# Substitutions in an antibody Fv against a PAS domain-containing protein from Rhodospirillales

The target is a PAS domain-containing protein from Rhodospirillales, possibly shown as a single domain.

Target sequence: MIGEQPKGGIYNIDGDHPCEREHLLIDLAYDSSRFKDILSLWTSLRTENALPTKSDFSPHAFNRSALPYLILIDVEHDPLRFRYRLTGTMAESIQNANLTGHYVDDQEPIKLRDLLQTDLEELVRSKTPQHVRLTFTNIAGYPRRLQILRLPLSKNDQESPGEVDHILVVVQFESGE

Starting antibody Fv, heavy-chain and light-chain variable domains: VH: EVKLHQSGAELVNPGASVKISCKAPGYTITSILTEWVKQRPGHGLEWIGEIFLFSDSINYNEKFKDKATFTADTSSNTAYMQLSSLTSDDSAVYYCAKTGLIYWGQGTTVTVSS VL: DIELTQSPSSMYASLGERVTITCKASQDIKGELNWFQQKPGKSPKTLIYHANKLADGVPSRFSGSGSGQDYSLIISSLEFEDMGIYYCLQLHGYVLTFGGGTKLELK

Predicted structure:
């Protein structure tokens, strides 16, 4: 399976759409102009008993040019499910669709769904950042190759202290977009 | 090209209020951040402030904090700015912009009668 | 507030000419600068964002460069449709600010 669309065309690869996910060292995220400032802020706000909350992040805390590449995911518990709350305009091109309001466990292709669900469940359990490279062909037939930074967030309510209730996702498209 | 749609021109009396809407068509632009800008001849462009739905925060330029009020409706992908206690100095074209001032609305002319 | 000094305030140029407009910030703005064009009676149209990234649908004759405090908008070969007013805007500060504009007129 080709993990990248060649220049000058759109390839429609047969019904199987391979998905590759590579775990990257979190330290490598500091080499990215899009990731470094937000990861640094998240890290500075994390304490042993608390995760940063979404209200800790103002537009000034981001490079404003990064906002189109953001995704905010709602985390539902009992059962554990992940729902897209907000999707930046460039992040919408991952699937060539607005994912807002949709659940991860309902996504296509199935291999992507399973990878995302697995990684997000691990994020909730570990409460630590993830940095991954993801390569797949989306349901519209476009190859996608991107780096993803995922950061767990919590309201830190007394009844659920430190429980992940949102995930901040930042995407960086690689060549071949 | 993606365009934001703002509500139409307003002719109003001094002391009144107006509410300007800003909507992105379809699903092509999310309303994570909406910026508001004032333009008057001879006064250039002035940033009024922003509403940031990621953190539910609102930031006003100090000059406008007693003049403007921002709200948003994520279900309709629409942001609003209300201008209160209007005076002739508030006569201007008002723009919304989204995604870090990359996408602009067509502008809403507010005229406050003398 | 971060001040943007835009130069020149106005200029005349011929078709096919290379045009350069500059914007100087009162402090380092880390490349968080946009350029937009506004024609009379029309809304702003973004040309360049994040100092050097070309916005969708903008002709490749437009480019942006610069870092720190010093930024430029370049039109490699001026066309008739490029007449209008050009503005820079910085997005680094808590208060966003605009340059004073450059009126570009054809000879």
């Amino acid at each position: 399976m080709i993990g990248e669309q060649p220049k000058g065309g759109i390839y429609n690869i047969d019904g199987d759409h391979p998905c590759e996910r590579e775990h990257l060292l979190i330290d490598l995220a500091y080499d990215s102009s899009r990731f470094k400032d937000i990861l640094s802020l998240w890290t500075s706000l994390r304490t042993e008993n608390a995760l940063p909350t979404k209200s800790d992040f103002s537009p000034h805390a981001f490079n404003r040019s990064a906002l189109p590449y953001l995704i905010l995911i709602d985390v539902e518990h009992d059962p554990l499910r992940f729902r897209y709350r907000l999707t930046g305009t460039m992040a919408e091109s991952i699937q060539n669709a607005n994912l807002t309001g949709h659940y991860v466990d309902d996504q296509e292709p199935i291999k992507l769904r399973d990878l995302l669900q697995t990684d997000l469940e691990e994020l909730v359990r570990s409460k630590t950042p993830q940095h991954v490279r993801l390569t797949f062909t989306n349901i519209a037939g476009y190859p996608r190759r991107l780096q993803i930074l995922r950061l767990p967030l919590s309201k830190n309510d007394q009844e659920s202290p430190g429980e992940v209730d949102h995930i901040l996702v930042v995407v960086q498209f690689e060549s071949g977009e | 090209e993606v365009k934001l749609h703002q509500s139409g021109a307003e002719l109003v009396n001094p002391g009144a209020s107006v509410k300007i809407s800003c909507k992105a068509p379809g699903y092509t632009i999310t309303s994570i951040l909406t910026e508001w800008v004032k333009q008057r001849p001879g006064h250039g462009l002035e940033w009024i402030g922003e509403i940031f739905l990621f953190s539910d925060s609102i930031n006003y330029n100090e000059k406008f904090k007693d003049k403007a009020t921002f709200t948003a409706d994520t279900s309709s992908n629409t942001a609003y700015m209300q201008l209160s206690s209007l005076t002739s100095d508030d006569s201007a074209v008002y723009y919304c912009a989204k995604t870090g001032l990359i996408y602009w609305g067509q502008g809403t002319t507010v005229t406050v009668s003398s | 507030d971060i001040e943007l000094t835009q130069s020149p305030s106005s200029m005349y140029a011929s078709l096919g000419e290379r045009v350069t407009i500059t914007c100087k910030a009162s402090q380092d703005i880390k490349g968080e600068l946009n350029w937009f064009q506004q024609k009379p009676g029309k809304s702003p149209k973004t040309l360049i964002y994040h100092a050097n990234k070309l916005a969708d649908g903008v002709p490749s004759r437009f480019s942006g460069s610069g870092s720190g405090q010093d930024y430029s908008l370049i039109i490699s070969s001026l066309e008739f449709e490029d007449m209008g007013i050009y503005y820079c805007l910085q997005l680094h500060g808590y208060v966003l600010t605009f340059g004073g504009g450059t009126k570009l007129e054809l000879k």

The structures and binding outcomes described here are computed by a predictive model; none is measured. Residues are numbered sequentially along each chain, not by an antibody numbering scheme.

## Heavy-chain I32L + F52Y + S55A + G100N

For the mutant carrying heavy-chain I32L + F52Y + S55A + G100N, the predicted affinity shows a plain gain over the starting design, and all four substitutions are carried forward. In CDR-H1, I32 touches target L86, and its replacement L32 reaches target L67 as well. In CDR-H2, F52 lies against target S58, P59, F62 and L67; Y52 keeps most of this surface, gives up F62, and adds contact with target F57 and a hydrogen bond to that residue's backbone. A55 loses the hydrogen bond that S55 makes to the backbone of target F57. In CDR-H3, G100 makes no steady contact, whereas N100 hydrogen-bonds to the backbone of target R64. The new polar contacts at 52 and 100 may outweigh the one lost at 55, but the four substitutions are not separated.

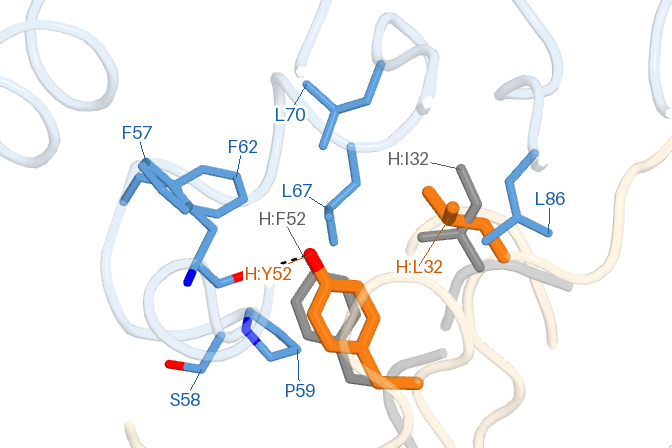
Heavy-chain F52Y and I32L near target F57, S58, P59, L67 and L86, with the old side chains in gray, the new ones in orange and the target's residues in blue. Throughout, dashed lines are the polar contacts of just the one model drawn; a bond that most other predictions lack is treated as absent in the text.

## Heavy-chain L32Y + E35G

Heavy-chain L32Y + E35G is likely a severe setback, by prediction, relative to the best design so far, which stays unchanged. Both positions are in CDR-H1. L32 rests against target L67 and L86, and Y32 holds no steady contact there. E35 forms a salt bridge with target R64, and G35 has no side chain with which to replace it. Heavy-chain Y52 also loses its hydrogen bond and its packing at target F57, while F54 gains contact with target L70 and L86. Loss of the negative charge facing R64 is a plausible cause, though L32Y may contribute.

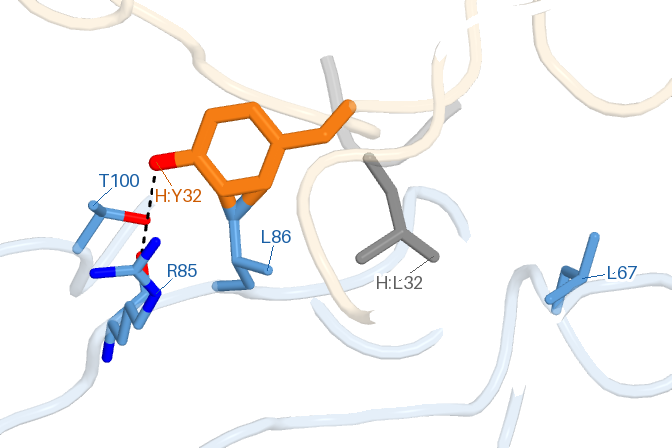
Heavy-chain L32Y near target L67, R85, L86 and T100.

## Heavy-chain T30S + L101F

Modelled verdict for the heavy-chain T30S + L101F mutant: a plainly improved binder, which becomes the best design so far. In CDR-H1, T30 hydrogen-bonds to the backbone of target T87 and to target E92. S30 keeps the T87 bond, gives up E92, and adds a hydrogen bond from its own backbone to target T89, where it also packs, along with G88. Position 101, in CDR-H3, has no steady target contact with either leucine or phenylalanine. The smaller serine may allow the closer approach to G88 and T89, but an indirect effect of F101 cannot be excluded.

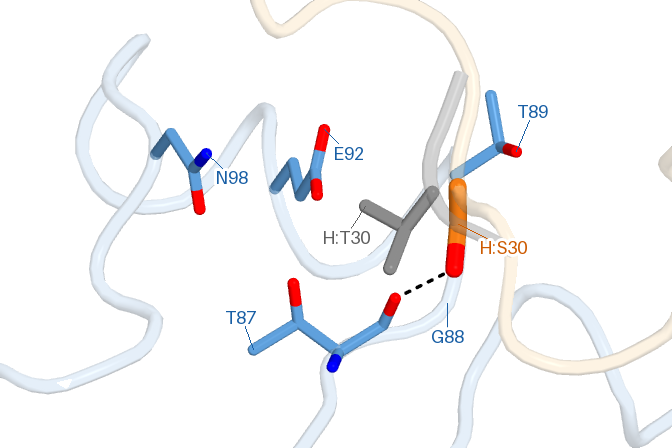
Heavy-chain T30S near target T87, G88, T89, E92 and N98.

## Heavy-chain Y52P + light-chain E32L + L91I + L96Y

With heavy-chain Y52P and light-chain E32L + L91I + L96Y in place, predicted binding falls sharply, and the best design so far is kept. The model gives no dependable placement for this mutant, so only the contacts at stake can be described. Heavy-chain Y52 hydrogen-bonds to the backbone of target F57 and packs on F57, S58, P59 and L67. In the light chain, E32 of CDR-L1 hydrogen-bonds to target N63, while L91 and L96 of CDR-L3 pack on target R64, with L91 also bonding to it through its backbone. Proline has neither the aromatic ring nor the hydroxyl of tyrosine, which may account for part of the loss; the light-chain substitutions are not separated from it.

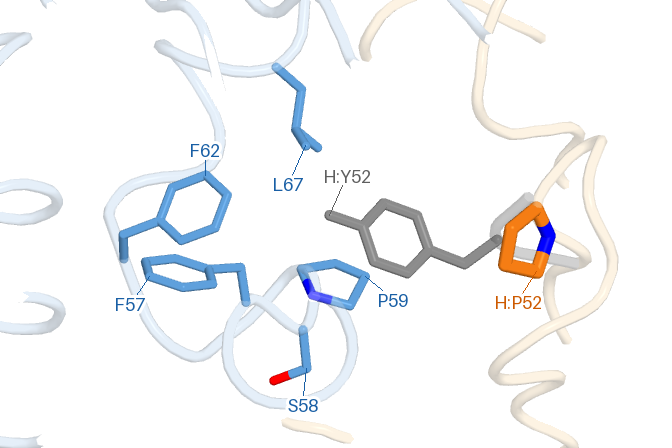
Heavy-chain Y52P, laid onto the earlier design's pose, near target F57, S58, P59, F62 and L67.

## Heavy-chain S30G + T99I + light-chain E32F + G93K

Carrying heavy-chain S30G + T99I and light-chain E32F + G93K, the modelled complex appears far less stable than the best design so far, which is retained. Again the model offers no trustworthy arrangement of the mutant. Heavy-chain S30 hydrogen-bonds to the backbone of target T87, and T99 in CDR-H3 hydrogen-bonds to target T89 while packing on P68. Light-chain E32 bonds to target N63, and G93 makes only slight contact with target H60. Three of the four substitutions remove a polar side chain that hydrogen-bonds to the target or can do so, a likely common factor, but no single one can be blamed.

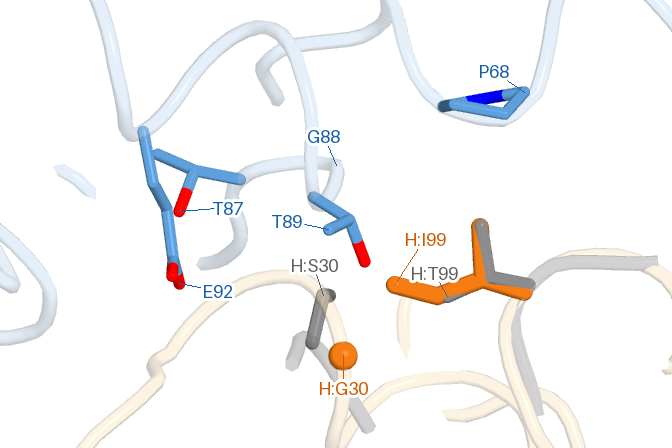
Heavy-chain S30G and T99I, laid onto the earlier design's pose, near target P68, T87, G88, T89 and E92.

## Light-chain Y94K

For the light-chain Y94K mutant, predicted affinity shows a plain gain, and K94 is carried forward. This substitution stands alone, so the gain belongs to it. Position 94, in CDR-L3, packs on target H60 both as tyrosine and as lysine. The visible difference lies elsewhere: light-chain E32 now also hydrogen-bonds to the backbone of target R64. That extra bond may help, but the direct contacts of K94 do not explain the gain.

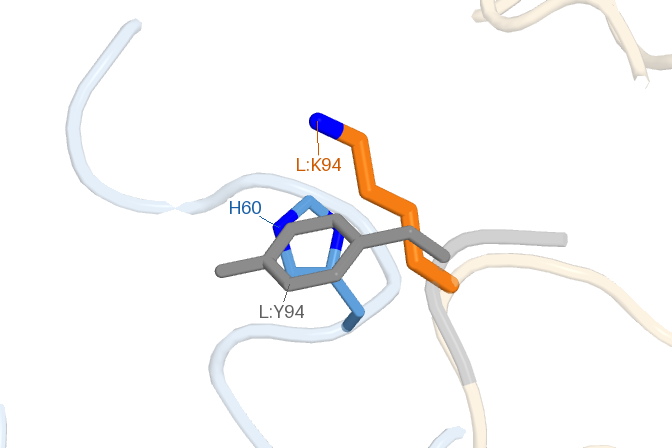
Light-chain Y94K beside target H60.

## Heavy-chain Y27L + Y52F + light-chain K53S + K94R

The combination of heavy-chain Y27L + Y52F with light-chain K53S + K94R is likely a severe setback, by prediction, and is not carried forward. In CDR-H1, Y27 packs on target N98, and L27 has no steady contact. In CDR-H2, F52 still packs on target S58, P59 and L67 but loses both the hydrogen bond and the packing at F57. Light-chain position 53, in CDR-L2, touches nothing steadily before or after, and R94 stays against target H60. Light-chain E32 loses its contacts with target N63 and R64. Phenylalanine lacks the hydroxyl of tyrosine, which fits the lost bond at F57, though the other substitutions may share in the result.

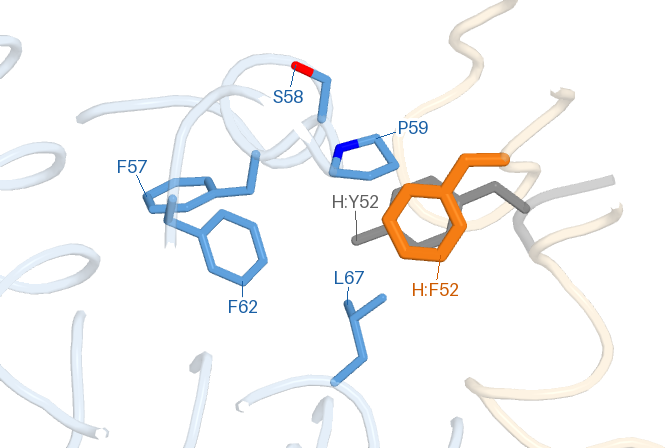
Heavy-chain Y52F near target F57, S58, P59, F62 and L67.

## Heavy-chain E35M + L53I

Modelled verdict for the heavy-chain E35M + L53I mutant: a badly impaired binder, leaving the best design so far in place. E35 makes a salt bridge with target R64, while M35 makes no steady contact. L53, in CDR-H2, packs on target L86, and I53 does the same. Several neighbouring heavy-chain contacts also disappear: L33 with target P59, Y52 with F57, and T99 with T89. Methionine is uncharged and cannot pair with R64, the likelier source of the loss given that the contact at 53 survives.

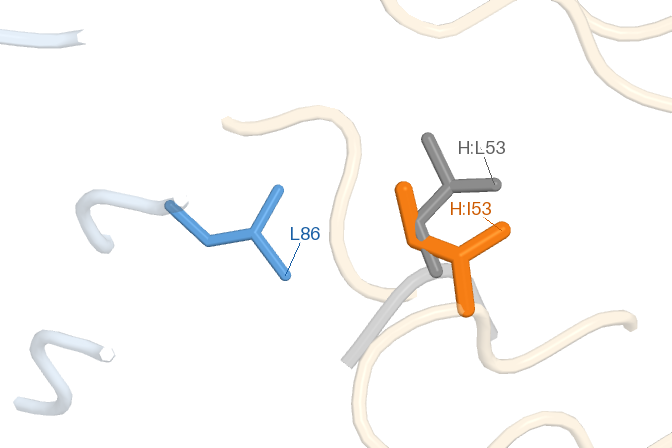
Heavy-chain L53I beside target L86.

## Heavy-chain Y27P + light-chain L33F

With heavy-chain Y27P and light-chain L33F in place, predicted binding rises plainly, and both substitutions are carried forward. P27, in CDR-H1, packs on target N98 just as Y27 does. Light-chain position 33, in CDR-L1, has no steady target contact as leucine or phenylalanine. The contacts therefore do not explain the gain, nor do they show which substitution supplies it.

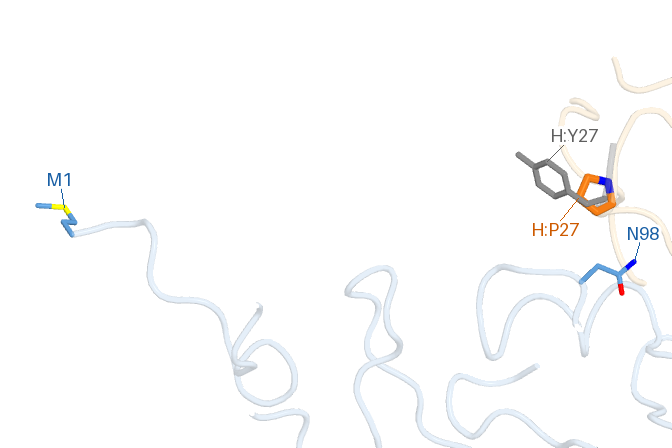
Heavy-chain Y27P near target M1 and N98.

## Heavy-chain L32R + light-chain E32R

Carrying heavy-chain L32R and light-chain E32R, the modelled complex appears far less stable than the best design so far, which stands. No reliable placement is available for the mutant. Heavy-chain L32 lies lightly against target L67, L70, L86 and G88. Light-chain E32 packs on target N63 and hydrogen-bonds to the backbone of R64. Arginine would bring a positive charge to the leucine-rich surroundings of heavy-chain position 32, a plausible penalty, but the light-chain charge reversal may matter as much.

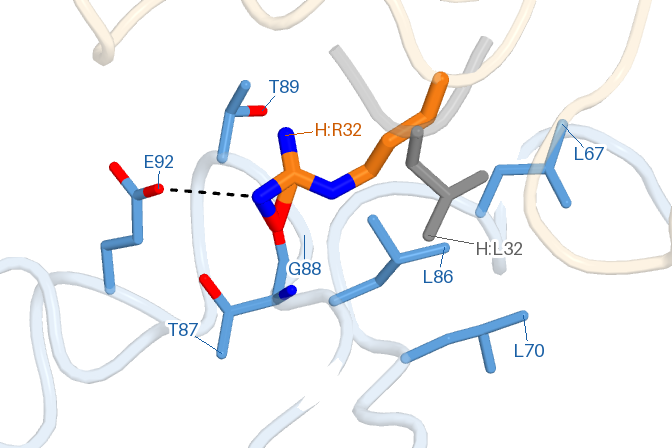
Heavy-chain L32R near target L67, L70, L86, T87, G88, T89 and E92.

## Heavy-chain T28G + L32Q + L33Y + light-chain K30Q

For the mutant with heavy-chain T28G + L32Q + L33Y and light-chain K30Q, the predicted affinity shows a large loss, and none of the four is kept. In CDR-H1, G28 gains a backbone hydrogen bond to target E92, and Q32 packs on target L86 and T87 and hydrogen-bonds to the backbone of T87. Y33 shifts its packing from target P59 to L67. Light-chain Q30, in CDR-L1, preserves the backbone hydrogen bond to target N63. Yet heavy-chain P27 loses target N98, and Y52 loses its bond and packing at F57. New contacts in CDR-H1 evidently do not compensate in the model, perhaps because those at Y52 are lost.

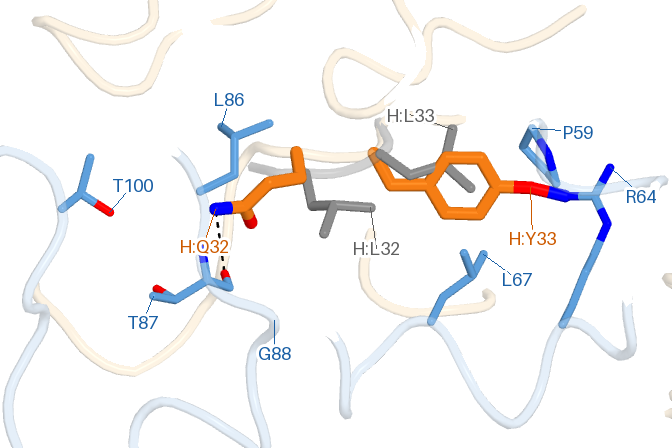
Heavy-chain L32Q and L33Y near target P59, R64, L67, L86 and T87.

## Heavy-chain P27G + I29R + Y52S + A55V

Heavy-chain P27G + I29R + Y52S + A55V is likely a severe setback, by prediction, and the best design so far remains. G27 loses contact with target N98, and R29 touches its surroundings as lightly as I29 does. S52 retains only slight contact with target P59, in place of Y52's packing and its hydrogen bond to the backbone of F57. V55 gains packing on target K54, F57 and S58, while heavy-chain S30 loses its hydrogen bonds to T87 and T89. Serine is too small to cover the surface that tyrosine covers, a probable part of the loss, though the four substitutions remain unseparated.

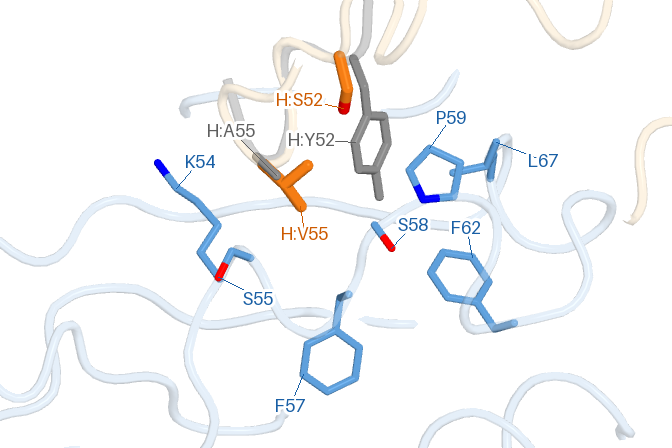
Heavy-chain Y52S and A55V near target K54, S55, F57, S58, P59 and L67.

## Heavy-chain Y52H

Modelled verdict for the heavy-chain Y52H mutant: a badly impaired binder, so Y52 stays. Here the substitution is alone, and the loss is its own. Y52 packs on target F57, S58, P59 and L67 and hydrogen-bonds to the backbone of F57. The model does not settle on a dependable arrangement with H52, so its replacement contacts are unknown. Histidine has a smaller, more polar ring, which may suit this surface less well.

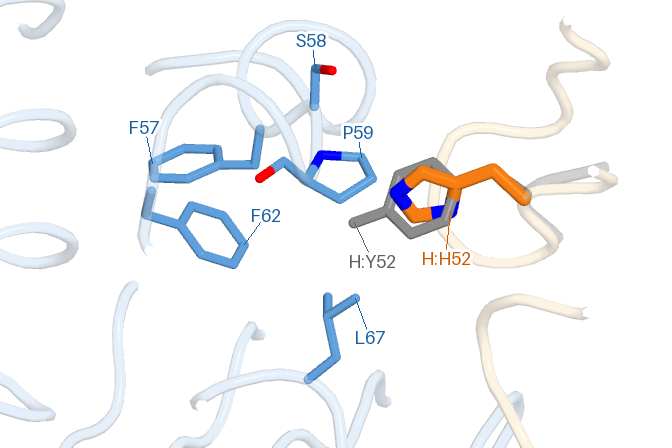
Heavy-chain Y52H near target F57, S58, P59, F62 and L67.

## Heavy-chain T28W + I29V + E35R + F54Y

With heavy-chain T28W + I29V + E35R + F54Y in place, predicted binding falls sharply, and the substitutions are not carried forward. The mutant has no reliable modelled placement. T28 and I29 touch target T89 and E92 only lightly. E35 forms the salt bridge with target R64, and F54, in CDR-H2, packs on target K54, L72 and L168. R35 would set a positive charge against the positive R64, a likely source of repulsion, although the other three substitutions may add to the loss.

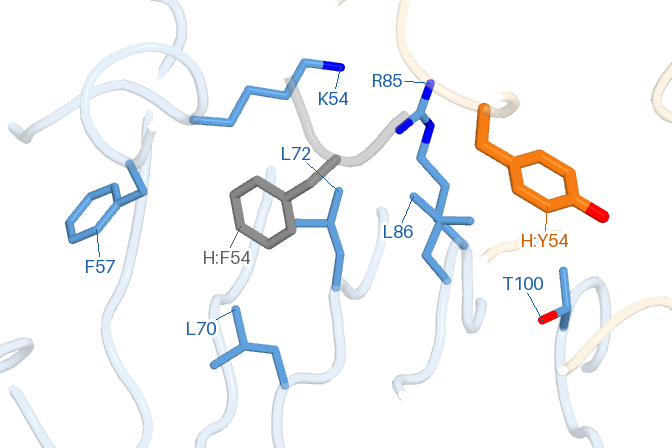
Heavy-chain F54Y, laid onto the earlier design's pose, near target K54, F57, L70, L72 and L86.

## Final design

The overall best is the mutant that adds heavy-chain Y27P and light-chain L33F to the earlier gains. It is predicted to bind far better than the starting design.

Final heavy-chain and light-chain sequences: VH: EVKLHQSGAELVNPGASVKISCKAPGPTISSLLTEWVKQRPGHGLEWIGEIYLFADSINYNEKFKDKATFTADTSSNTAYMQLSSLTSDDSAVYYCAKTNFIYWGQGTTVTVSS VL: DIELTQSPSSMYASLGERVTITCKASQDIKGEFNWFQQKPGKSPKTLIYHANKLADGVPSRFSGSGSGQDYSLIISSLEFEDMGIYYCLQLHGKVLTFGGGTKLELK

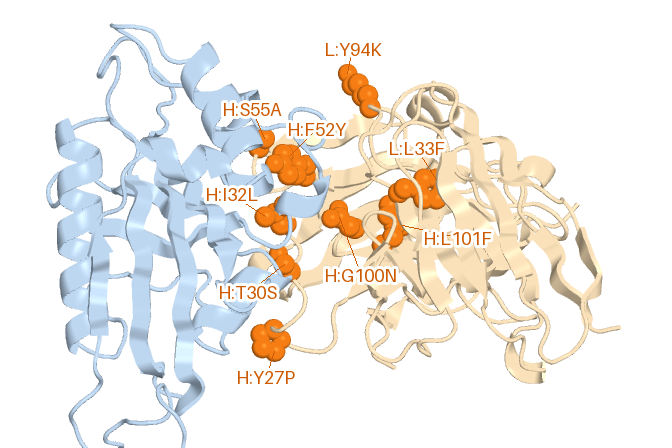
The whole final complex, with the target in pale blue, the binder in pale orange and the side chains that differ from the start as orange spheres.

## What this target wants from a binder

The predictions favor a negative charge at heavy-chain position 35, facing target R64. Glycine, methionine and arginine there all accompany large losses, always beside other substitutions. Heavy-chain E50 also pairs with R64 but is never varied.

Heavy-chain position 52 favors tyrosine, which combines an aromatic surface with a hydrogen bond to the backbone of target F57. Histidine alone is predicted to be costly; proline, phenylalanine and serine fail in combinations. At heavy-chain position 32, a leucine suits the target's leucine-rich patch, while tyrosine, arginine and glutamine all appear in losing mutants.

A small hydroxyl side chain at heavy-chain position 30 and threonine at 99 serve the polar edge around target T87 and T89. F54 fills a largely greasy site by target L72 and L168. These preferences rest on combined substitutions.

In the light chain, lysine at 94 is favored over tyrosine by a direct comparison, for reasons the contacts leave open. Glutamate at 32 is best kept, since leucine, phenylalanine and arginine there occur only in losing combinations. The main things to avoid are losing or reversing the charge opposite R64, and trading away Y52 for new contacts elsewhere.